User: The target is the Proteasome component Ecm29 N-terminal domain-containing protein from Mesangiospermae.

Target sequence: MADSSSSSAASTAVASSDSEREELLDRMLTRLALCDDSKLQPLLSKLLPLTISSLSSQSPAVRNKVLEILSHVNKRVKHQLEIGLPLLELWKLYSEANAAPMVRNFCIVYIEMAFERVHGKEKEDLVPLLVVNISKLPHQHQEIILRIATKA

Starting minibinder: MSLETYIAIRDDLLKVLEDAVRRYEEAKGNPRERRRLAKKIRMVAILLYRTYKTIKRKARARAAA

Co-folded model of the target and the binder:
């Protein structure tokens, strides 16, 4: 469609941005469905942070699509602990100064899942990273991080 | 023990944890010391987790009363 340079262009860009986000998420769901297990870990390293960061959108349609994707991810990896999840990338997203509360809430859940898939030797070195600023976090997140530490 | 006592214990353990993490970062280049501190950090984290769970349980009980 034609682009307008009027004030409606800003309104159209916002609606188009939510629609574009939905289409992006649909494509990611398709890529997930078509990806075999041998290529799943590299795909998830990019897909999970992007999908979770989309929860900053106020659009219910965008948020519902994110939840659909995450449901498929959970089912796909639930019984395959050898498939690693992108812990450090999720921690980076979690730690961003302006991260939305919903983004942080979902990140911390997947960080715990990712930690369970880290080789035991490497878990020890991750605990200091996760707890370095723990007193500055919401108490609910402090409890989750401490639970993660108990699994090292 | 009272809820307030557990909160005080939590605050003390947080200080112990923060000190251990600081020392862990300062010990880059000393693998033995970093391993020792990592074990201490994990042990303190376990105690903190237990304390948080107890605080949560007691706070819920007080709110329900």
């Amino acid at each position: 469609m034609a682009d307008s340079s009027s004030s409606s262009a800003a309104s159209t860009a916002v609606a188009s941005s939510d629609s574009e986000r939905e289409e992006l998420l649909d494509r990611m769901l398709t890529r997930l469905a078509l990806c075999d297990d041998s290529k799943l870990q590299p795909l998830l390293s990019k897909l999970l942070p992007l999908t979770i960061s989309s929860l900053s959108s106020q659009s219910p349609a965008v948020r519902n699509k994110v939840l659909e994707i995450l449901s498929h991810v959970n089912k796909r990896v639930k019984h395959q602990l050898e498939i690693g999840l992108p812990l450090l990338e999720l921690w980076k997203l979690y730690s961003e100064a302006n991260a939305a509360p919903m983004v942080r809430n979902f990140c911390i859940v997947y960080i715990e899942m990712a930690f369970e898939r880290v080789h035991g030797k490497e878990k020890e070195d991750l605990v200091p990273l996760l707890v370095v600023n723990i007193s500055k976090l919401p108490h609910q997140h402090q409890e989750i991080i401490l639970r993660i530490a108990t699994k090292a | 023990m009272s809820l307030e006592t557990y909160i005080a214990i939590r605050d003390d353990l947080l200080k112990v944890l923060e000190d251990a993490v600081r020392r862990y970062e300062e010990a880059k280049g000393n693998p033995r010391e970093r391993r020792r501190l990592a074990k201490k950090i994990r042990m303190v984290a376990i105690l903190l987790y237990r304390t948080y769970k107890t605080i949560k349980r007691k706070a819920r009980a007080r709110a329900a009363a």

Model: Nothing here is measured in a lab; every structure and effect is a computed prediction.

User: The first round changes the binder's Leu14 to Lys, Glu25 to Leu and Tyr52 to Phe. Leu14 grazes the target's Ile134 and Gln142, Glu25 has no lasting contact, and Tyr52 hydrogen-bonds to Gln142 and rests on Leu146. Is this affinity-enhancing, affinity-reducing or neutral?

Model: Neutral, as predicted, so the start remains the running best. Lys14 hydrogen-bonds to target Gln142, Leu25 brushes Val132, and Phe52 lies against Gln142, Glu143 and Leu146. The new hydrogen bond may simply offset the lost one.

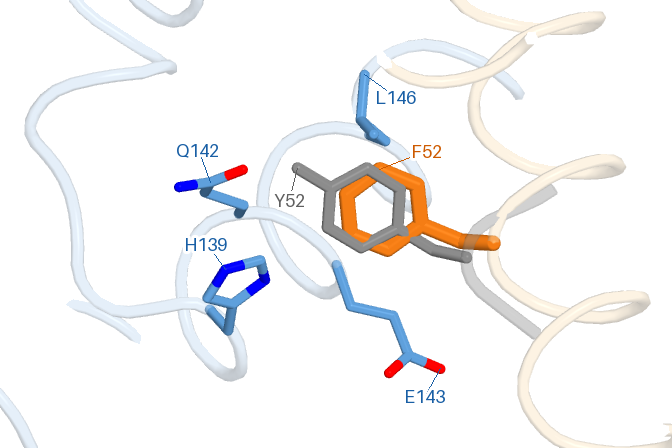
Tyr52 to Phe beside His139, Gln142, Glu143 and Leu146, with the old side chain gray, the new one orange and target residues blue. The close-ups each come from a single predicted structure, whose polar contacts are dashed; only those that persist from model to model count as bonds in the text.

User: Leu48, in the binder's second helix, sits against target Leu146. Does Leu48 to Met make the binder stick better?

Model: No, predicted binding stays roughly where it was. Met48 keeps that contact, probably because it is similarly sized and hydrophobic. Leu14 also reaches target Ser135 and Tyr52 reaches His139, but the running best is unchanged.

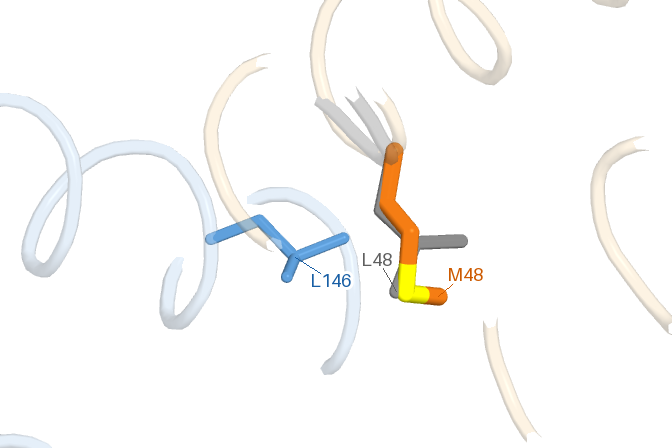
Leu48 to Met beside target Leu146.

User: Binder Arg10 and Arg35 skim target His139 and Glu124 respectively, while Arg42 hydrogen-bonds to the Thr150 backbone and touches Ala152. Which way does binding move with Arg10 to Met, Arg35 to Met and Arg42 to Tyr?

Model: Sharply downward in the prediction, with no reliable placement of the binder. Removing three positive charges might weaken attraction to the target's acidic residues, but no single substitution can be blamed.

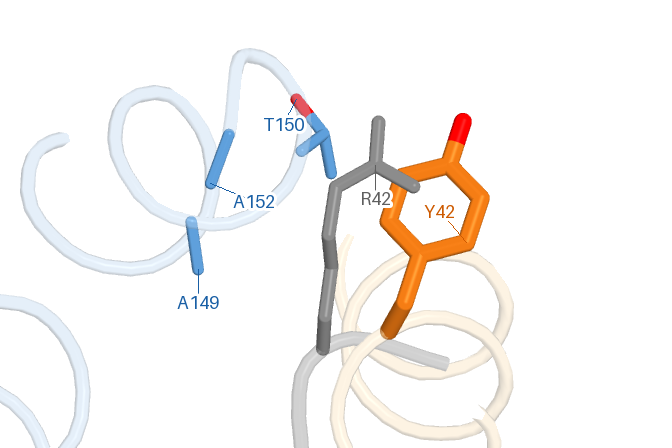
Arg42 to Tyr near target Ala149, Thr150 and Ala152.

User: Binder Tyr52 contacts target Gln142 and Leu146. Is my colleague right that Tyr52 to Pro binds more poorly than the running best?

Model: Yes, the prediction agrees. Pro52 makes no lasting contact, and Tyr49 loses target Glu143, although Arg10 gains bonds to Gln142 and Glu143. Proline lacks a backbone amide hydrogen and probably distorts the second helix.

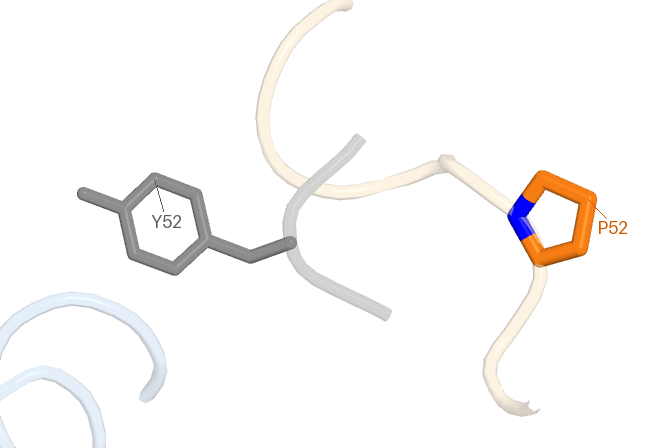
Tyr52 to Pro, with the old binder laid onto the new pose.

User: How would you classify Tyr52 to Thr, at that same site over target Gln142 and Leu146?

Model: Computed to be neutral, and not carried forward. Thr52 only grazes Leu146. The ring and its hydrogen bond appear dispensable here, suggesting that proline's problem is the backbone.

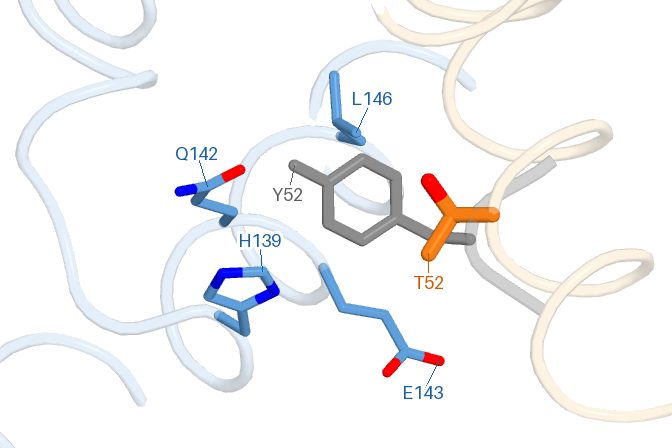
Tyr52 to Thr near target His139, Gln142, Glu143 and Leu146.

User: Binder Tyr24 rests on target Pro128, Tyr49 spans Glu143, Leu146, Arg147 and Thr150, and Lys56 forms a salt bridge with Glu143. Do Tyr24 to Ile, Tyr49 to Asp and Lys56 to Asp improve binding?

Model: No, predicted binding is far worse, and no dependable pose emerges. Losing Tyr49's broad surface and placing two acids near Glu143 could both hurt, though their effects cannot be separated.

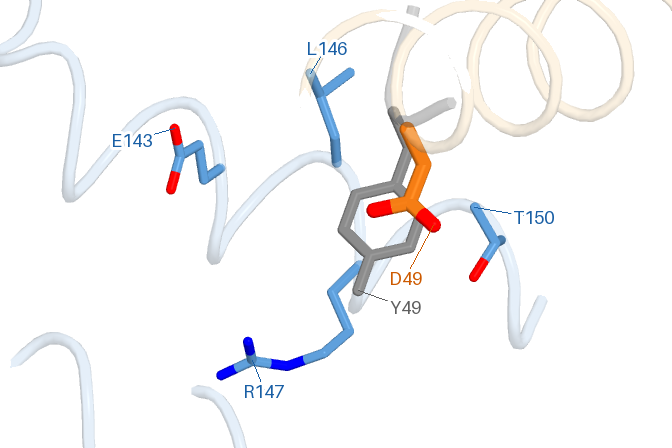
Tyr49 to Asp near target Glu143, Leu146, Arg147 and Thr150.

User: Binder Val21 touches target Val132, Ile41 touches Pro128, and Tyr49 covers its patch from Glu143 to Thr150. Where does binding go with Val21 to Ile, Ile41 to Leu and Tyr49 to Ser?

Model: Steeply downward in the model, again without a trustworthy pose. Serine cannot cover what tyrosine does, making it a suspect, but the two subtler substitutions might also spoil the fit.

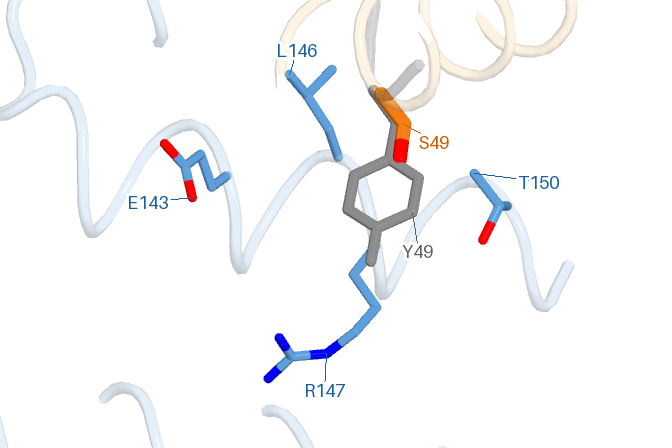
Tyr49 to Ser near target Glu143, Leu146, Arg147 and Thr150.

User: Binder Asp11 has no stable contact, Tyr24 lies on target Pro128, and Tyr52 meets Gln142 and Leu146. My colleague expects weaker binding from Asp11 to Glu, Tyr24 to Trp and Tyr52 to Phe. Is that so?

Model: No, it is predicted to bind more strongly and becomes the running best. Glu11 still has no partner, Trp24 stays on Pro128, and Phe52 meets His139, Gln142, Glu143 and Leu146. Arg42 loses its bond to Thr150. A larger ring over the proline and wider packing at position 52 may help, but neither is tested alone.

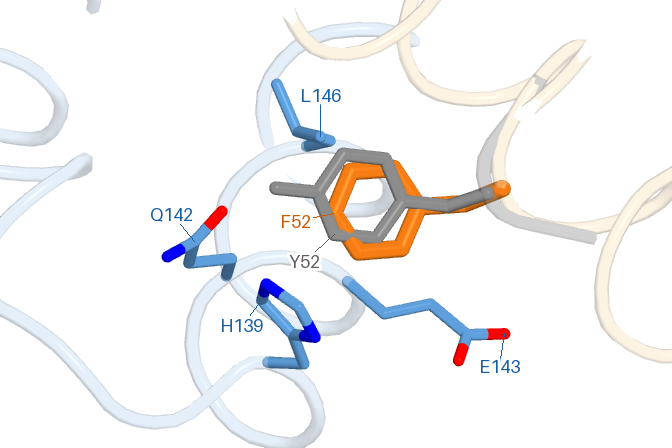
Tyr52 to Phe among target His139, Gln142, Glu143 and Leu146.

User: Binder Arg10 brushes target His139, while Tyr49 and Phe52 cover the surface around Glu143 and Leu146. Are Arg10 to Tyr, Tyr49 to Lys and Phe52 to Lys together enhancing, reducing or neutral?

Model: Strongly affinity-reducing, by prediction. Tyr10 hydrogen-bonds to target Gln142, Lys52 bonds to His139 and touches Glu143, and Arg42 regains Thr150. However, Lys49 keeps only Thr150, and neither lysine covers Leu146. The polar gains probably cannot replace that hydrophobic packing.

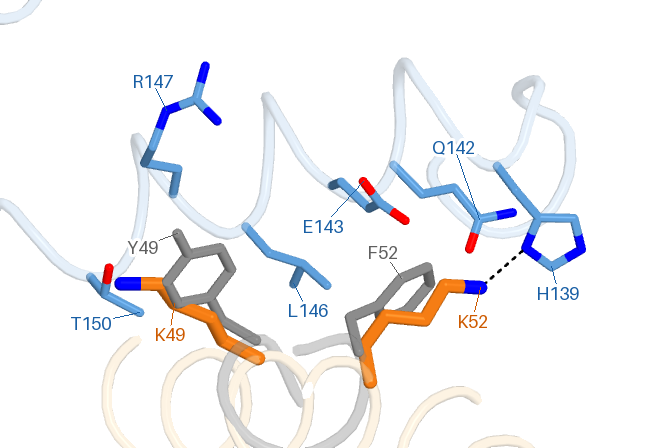
Phe52 to Lys and Tyr49 to Lys near target His139, Gln142, Glu143, Leu146, Arg147 and Thr150.

User: Binder Leu17 sits on target Val131, Glu25 skims Val132, and Lys39 skims Glu124. Does the binder hold on better with Leu17 to Phe, Glu25 to Lys and Lys39 to Glu?

Model: No, modelled binding is much worse. Phe17 reaches Val131, Ile134 and Leu146, and Lys25 rests on Val132, but Glu39 makes no lasting contact and Ile41 leaves Pro128. The bulky ring may shift the binder, or Glu39 may repel Glu124.

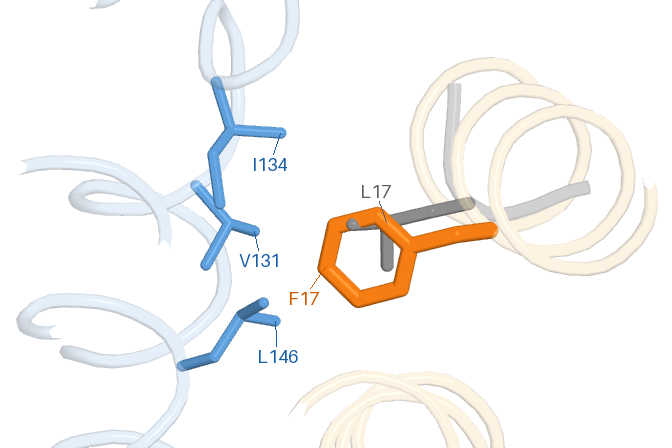
Leu17 to Phe among target Val131, Ile134 and Leu146.

User: Binder Leu14 lightly touches target Ile134 and Gln142, Ala45 just reaches Leu146 and Ala149, and Thr54 has no regular partner. Which direction does binding take with Leu14 to Lys, Ala45 to Val and Thr54 to Ile?

Model: Upward, as computed, making this the running best. Lys14 lies along Ile134 and hydrogen-bonds to Gln142, Val45 packs against Ala149 and Thr150, and Ile54 has no steady contact. Binder Glu18 and Val21 gain contacts, while Ile41, Arg42 and Ile46 lose some. Valine plausibly fills spare room, and lysine offers both a hydrocarbon stem and a polar tip, but the credit belongs to the set.

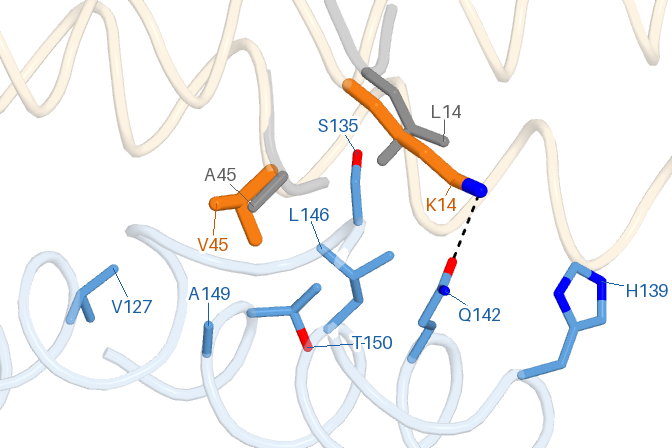
Ala45 to Val and Leu14 to Lys near target Val127, Ser135, His139, Gln142, Leu146, Ala149 and Thr150.

User: Binder Leu48 still lies against target Leu146. Is my colleague right to expect poorer binding from Leu48 to Phe?

Model: Yes, predicted binding drops. Phe48 keeps Leu146, but Lys14 loses Ile134 and Gln142, and Glu18 loses Ile134. Meanwhile, binder Ala38, Lys39 and Ile41 gain contacts around Glu124 and Pro128. The rigid ring may tilt the binder in a way that flexible methionine does not.

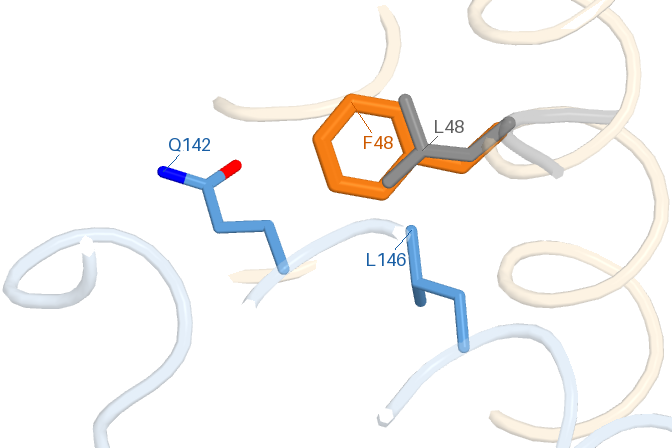
Leu48 to Phe near target Gln142 and Leu146.

User: Val21, in the binder's first helix, touches target Pro128 and Val132. How would you classify Val21 to Ala?

Model: Affinity-enhancing in the prediction, and it becomes the running best. Ala21 keeps both contacts, while Trp24 gains target Asp125, Ala38 gains Glu124 and Ile41 regains Pro128. The smaller, helix-favoring residue probably lets its neighbors settle closer.

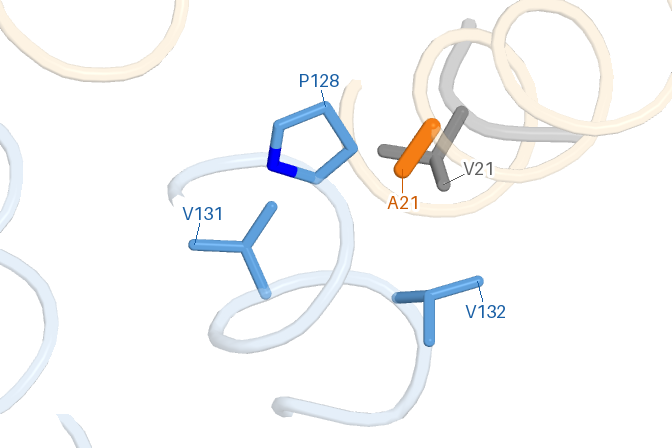
Val21 to Ala against target Pro128, Val131 and Val132.

User: Binder Arg42 now hydrogen-bonds to the backbone of target Ala152. Does Arg42 to Gly improve binding?

Model: No, computed binding is about the same, so the running best keeps Arg42. Gly42 has no lasting contact, suggesting that this bond to the end of the target chain contributes little.

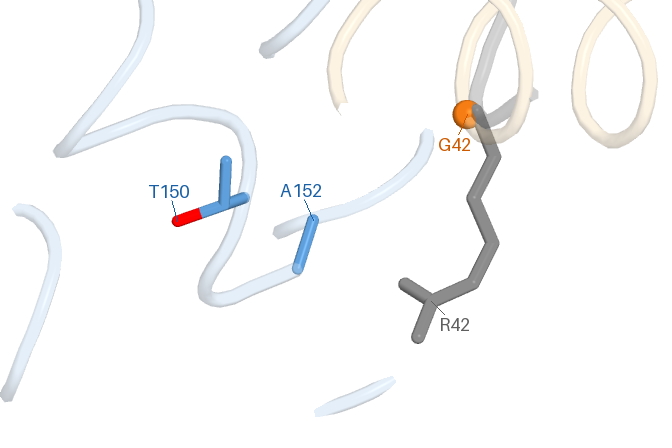
Arg42 to Gly near target Thr150 and Ala152.

User: Binder Glu18 touches target Val132 and Ile134 and hydrogen-bonds to Ser135 and the backbone of Ile134 and Ser135. Val45 meets Ala149 and Thr150, and Phe52 meets Gln142, Glu143 and Leu146. Which way does binding move with Glu18 to Asp, Val45 to Leu and Phe52 to Tyr?

Model: Far downward in the prediction, with no convincing pose. Tyrosine is accommodated at position 52 in the start, so suspicion falls more on aspartate's shorter reach or leucine's extra bulk.

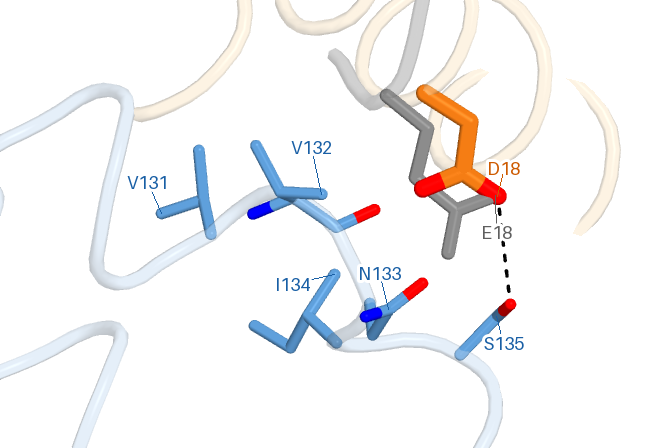
Glu18 to Asp near target Val131, Val132, Asn133, Ile134 and Ser135.

User: For binder Leu48, which rests on target Leu146, my colleague thinks Leu48 to Glu weakens binding. Is that true?

Model: Yes, the model agrees. Glu48 still touches Leu146, but Lys14 loses its bond to Gln142 and Tyr49 loses Glu143. New contacts from Arg10 to Gln142 and Lys14 to Ser135 do not compensate. Burying a charge against leucine is probably costly.

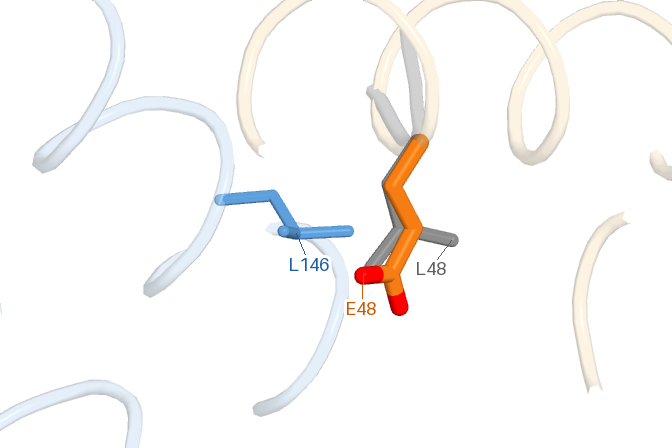
Leu48 to Glu beside target Leu146.

User: Binder Leu17 contacts target Val131, Glu18 bonds around Ile134 and Ser135, and Phe52 lies over Gln142, Glu143 and Leu146. Are Leu17 to Ile, Glu18 to Asp and Phe52 to Glu together enhancing, reducing or neutral?

Model: Predicted to be strongly affinity-reducing. Ile17 keeps Val131, but Asp18 retains only a bond to Ser135, and Glu52 puts a negative charge beside Glu143. Binder Lys14, Ala21 and Trp24 each lose a contact, though Ala38 gains Pro128. Lost backbone bonds and charge repulsion are both plausible causes.

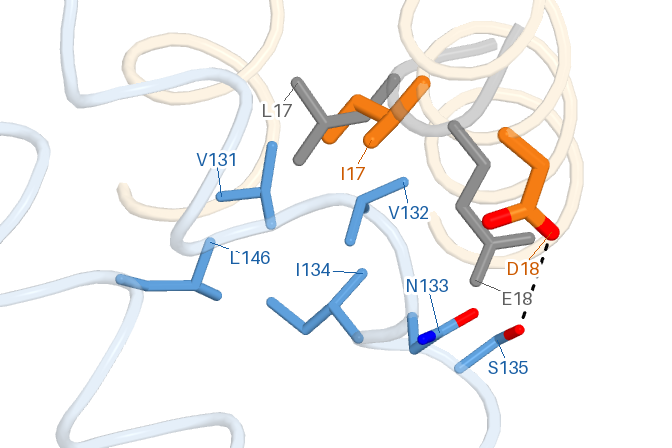
Glu18 to Asp and Leu17 to Ile near target Val131, Val132, Asn133, Ile134, Ser135 and Leu146.

User: Which design is best overall?

Model: The one carrying Asp11 to Glu, Leu14 to Lys, Val21 to Ala, Tyr24 to Trp, Ala45 to Val, Tyr52 to Phe and Thr54 to Ile. It is predicted to bind far better than the start, with a confidently modelled interface.

Its sequence is: MSLETYIAIREDLKKVLEDAARRWEEAKGNPRERRRLAKKIRMVVILLYRTFKIIKRKARARAAA

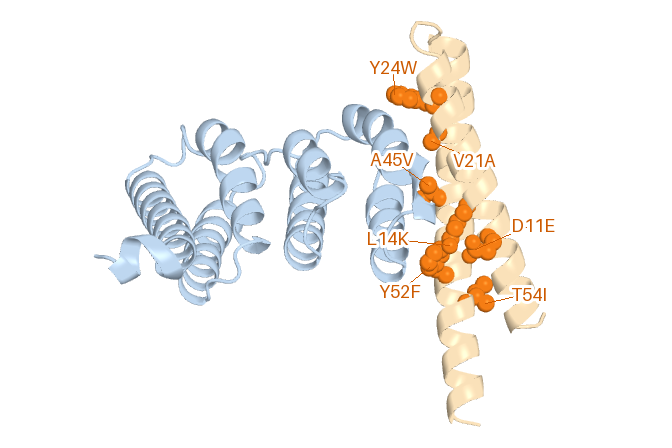
The whole final complex, with the target pale blue, the binder pale orange and side chains that differ from the start as orange spheres.

User: What does this target want from a binder?

Model: The predictions favor close hydrophobic packing supported by polar side chains with enough reach. On the binder's first helix, that means a small residue at 21 against target Pro128 and Val132, Trp24 over Asp125 and Pro128, and Leu17 on Val131. Long Lys14 and Glu18 supply hydrogen bonds around Gln142, Ile134 and Ser135.

On the second helix, they favor Ile41 on target Pro128, Val45 against Ala149 and Thr150, leucine or methionine at 48 on Leu146, and Tyr49 spanning Glu143 to Thr150. Position 52 accepts several uncharged residues, with Phe in the best design, and Lys56 pairs with Glu143. Arg42 appears dispensable.

Single substitutions argue against proline at 52 and phenylalanine or glutamate at 48. Less certainly, because the evidence comes from combined substitutions, the predictions disfavor replacing Tyr49 with small or charged residues, shortening Glu18, and placing acids near target Glu143.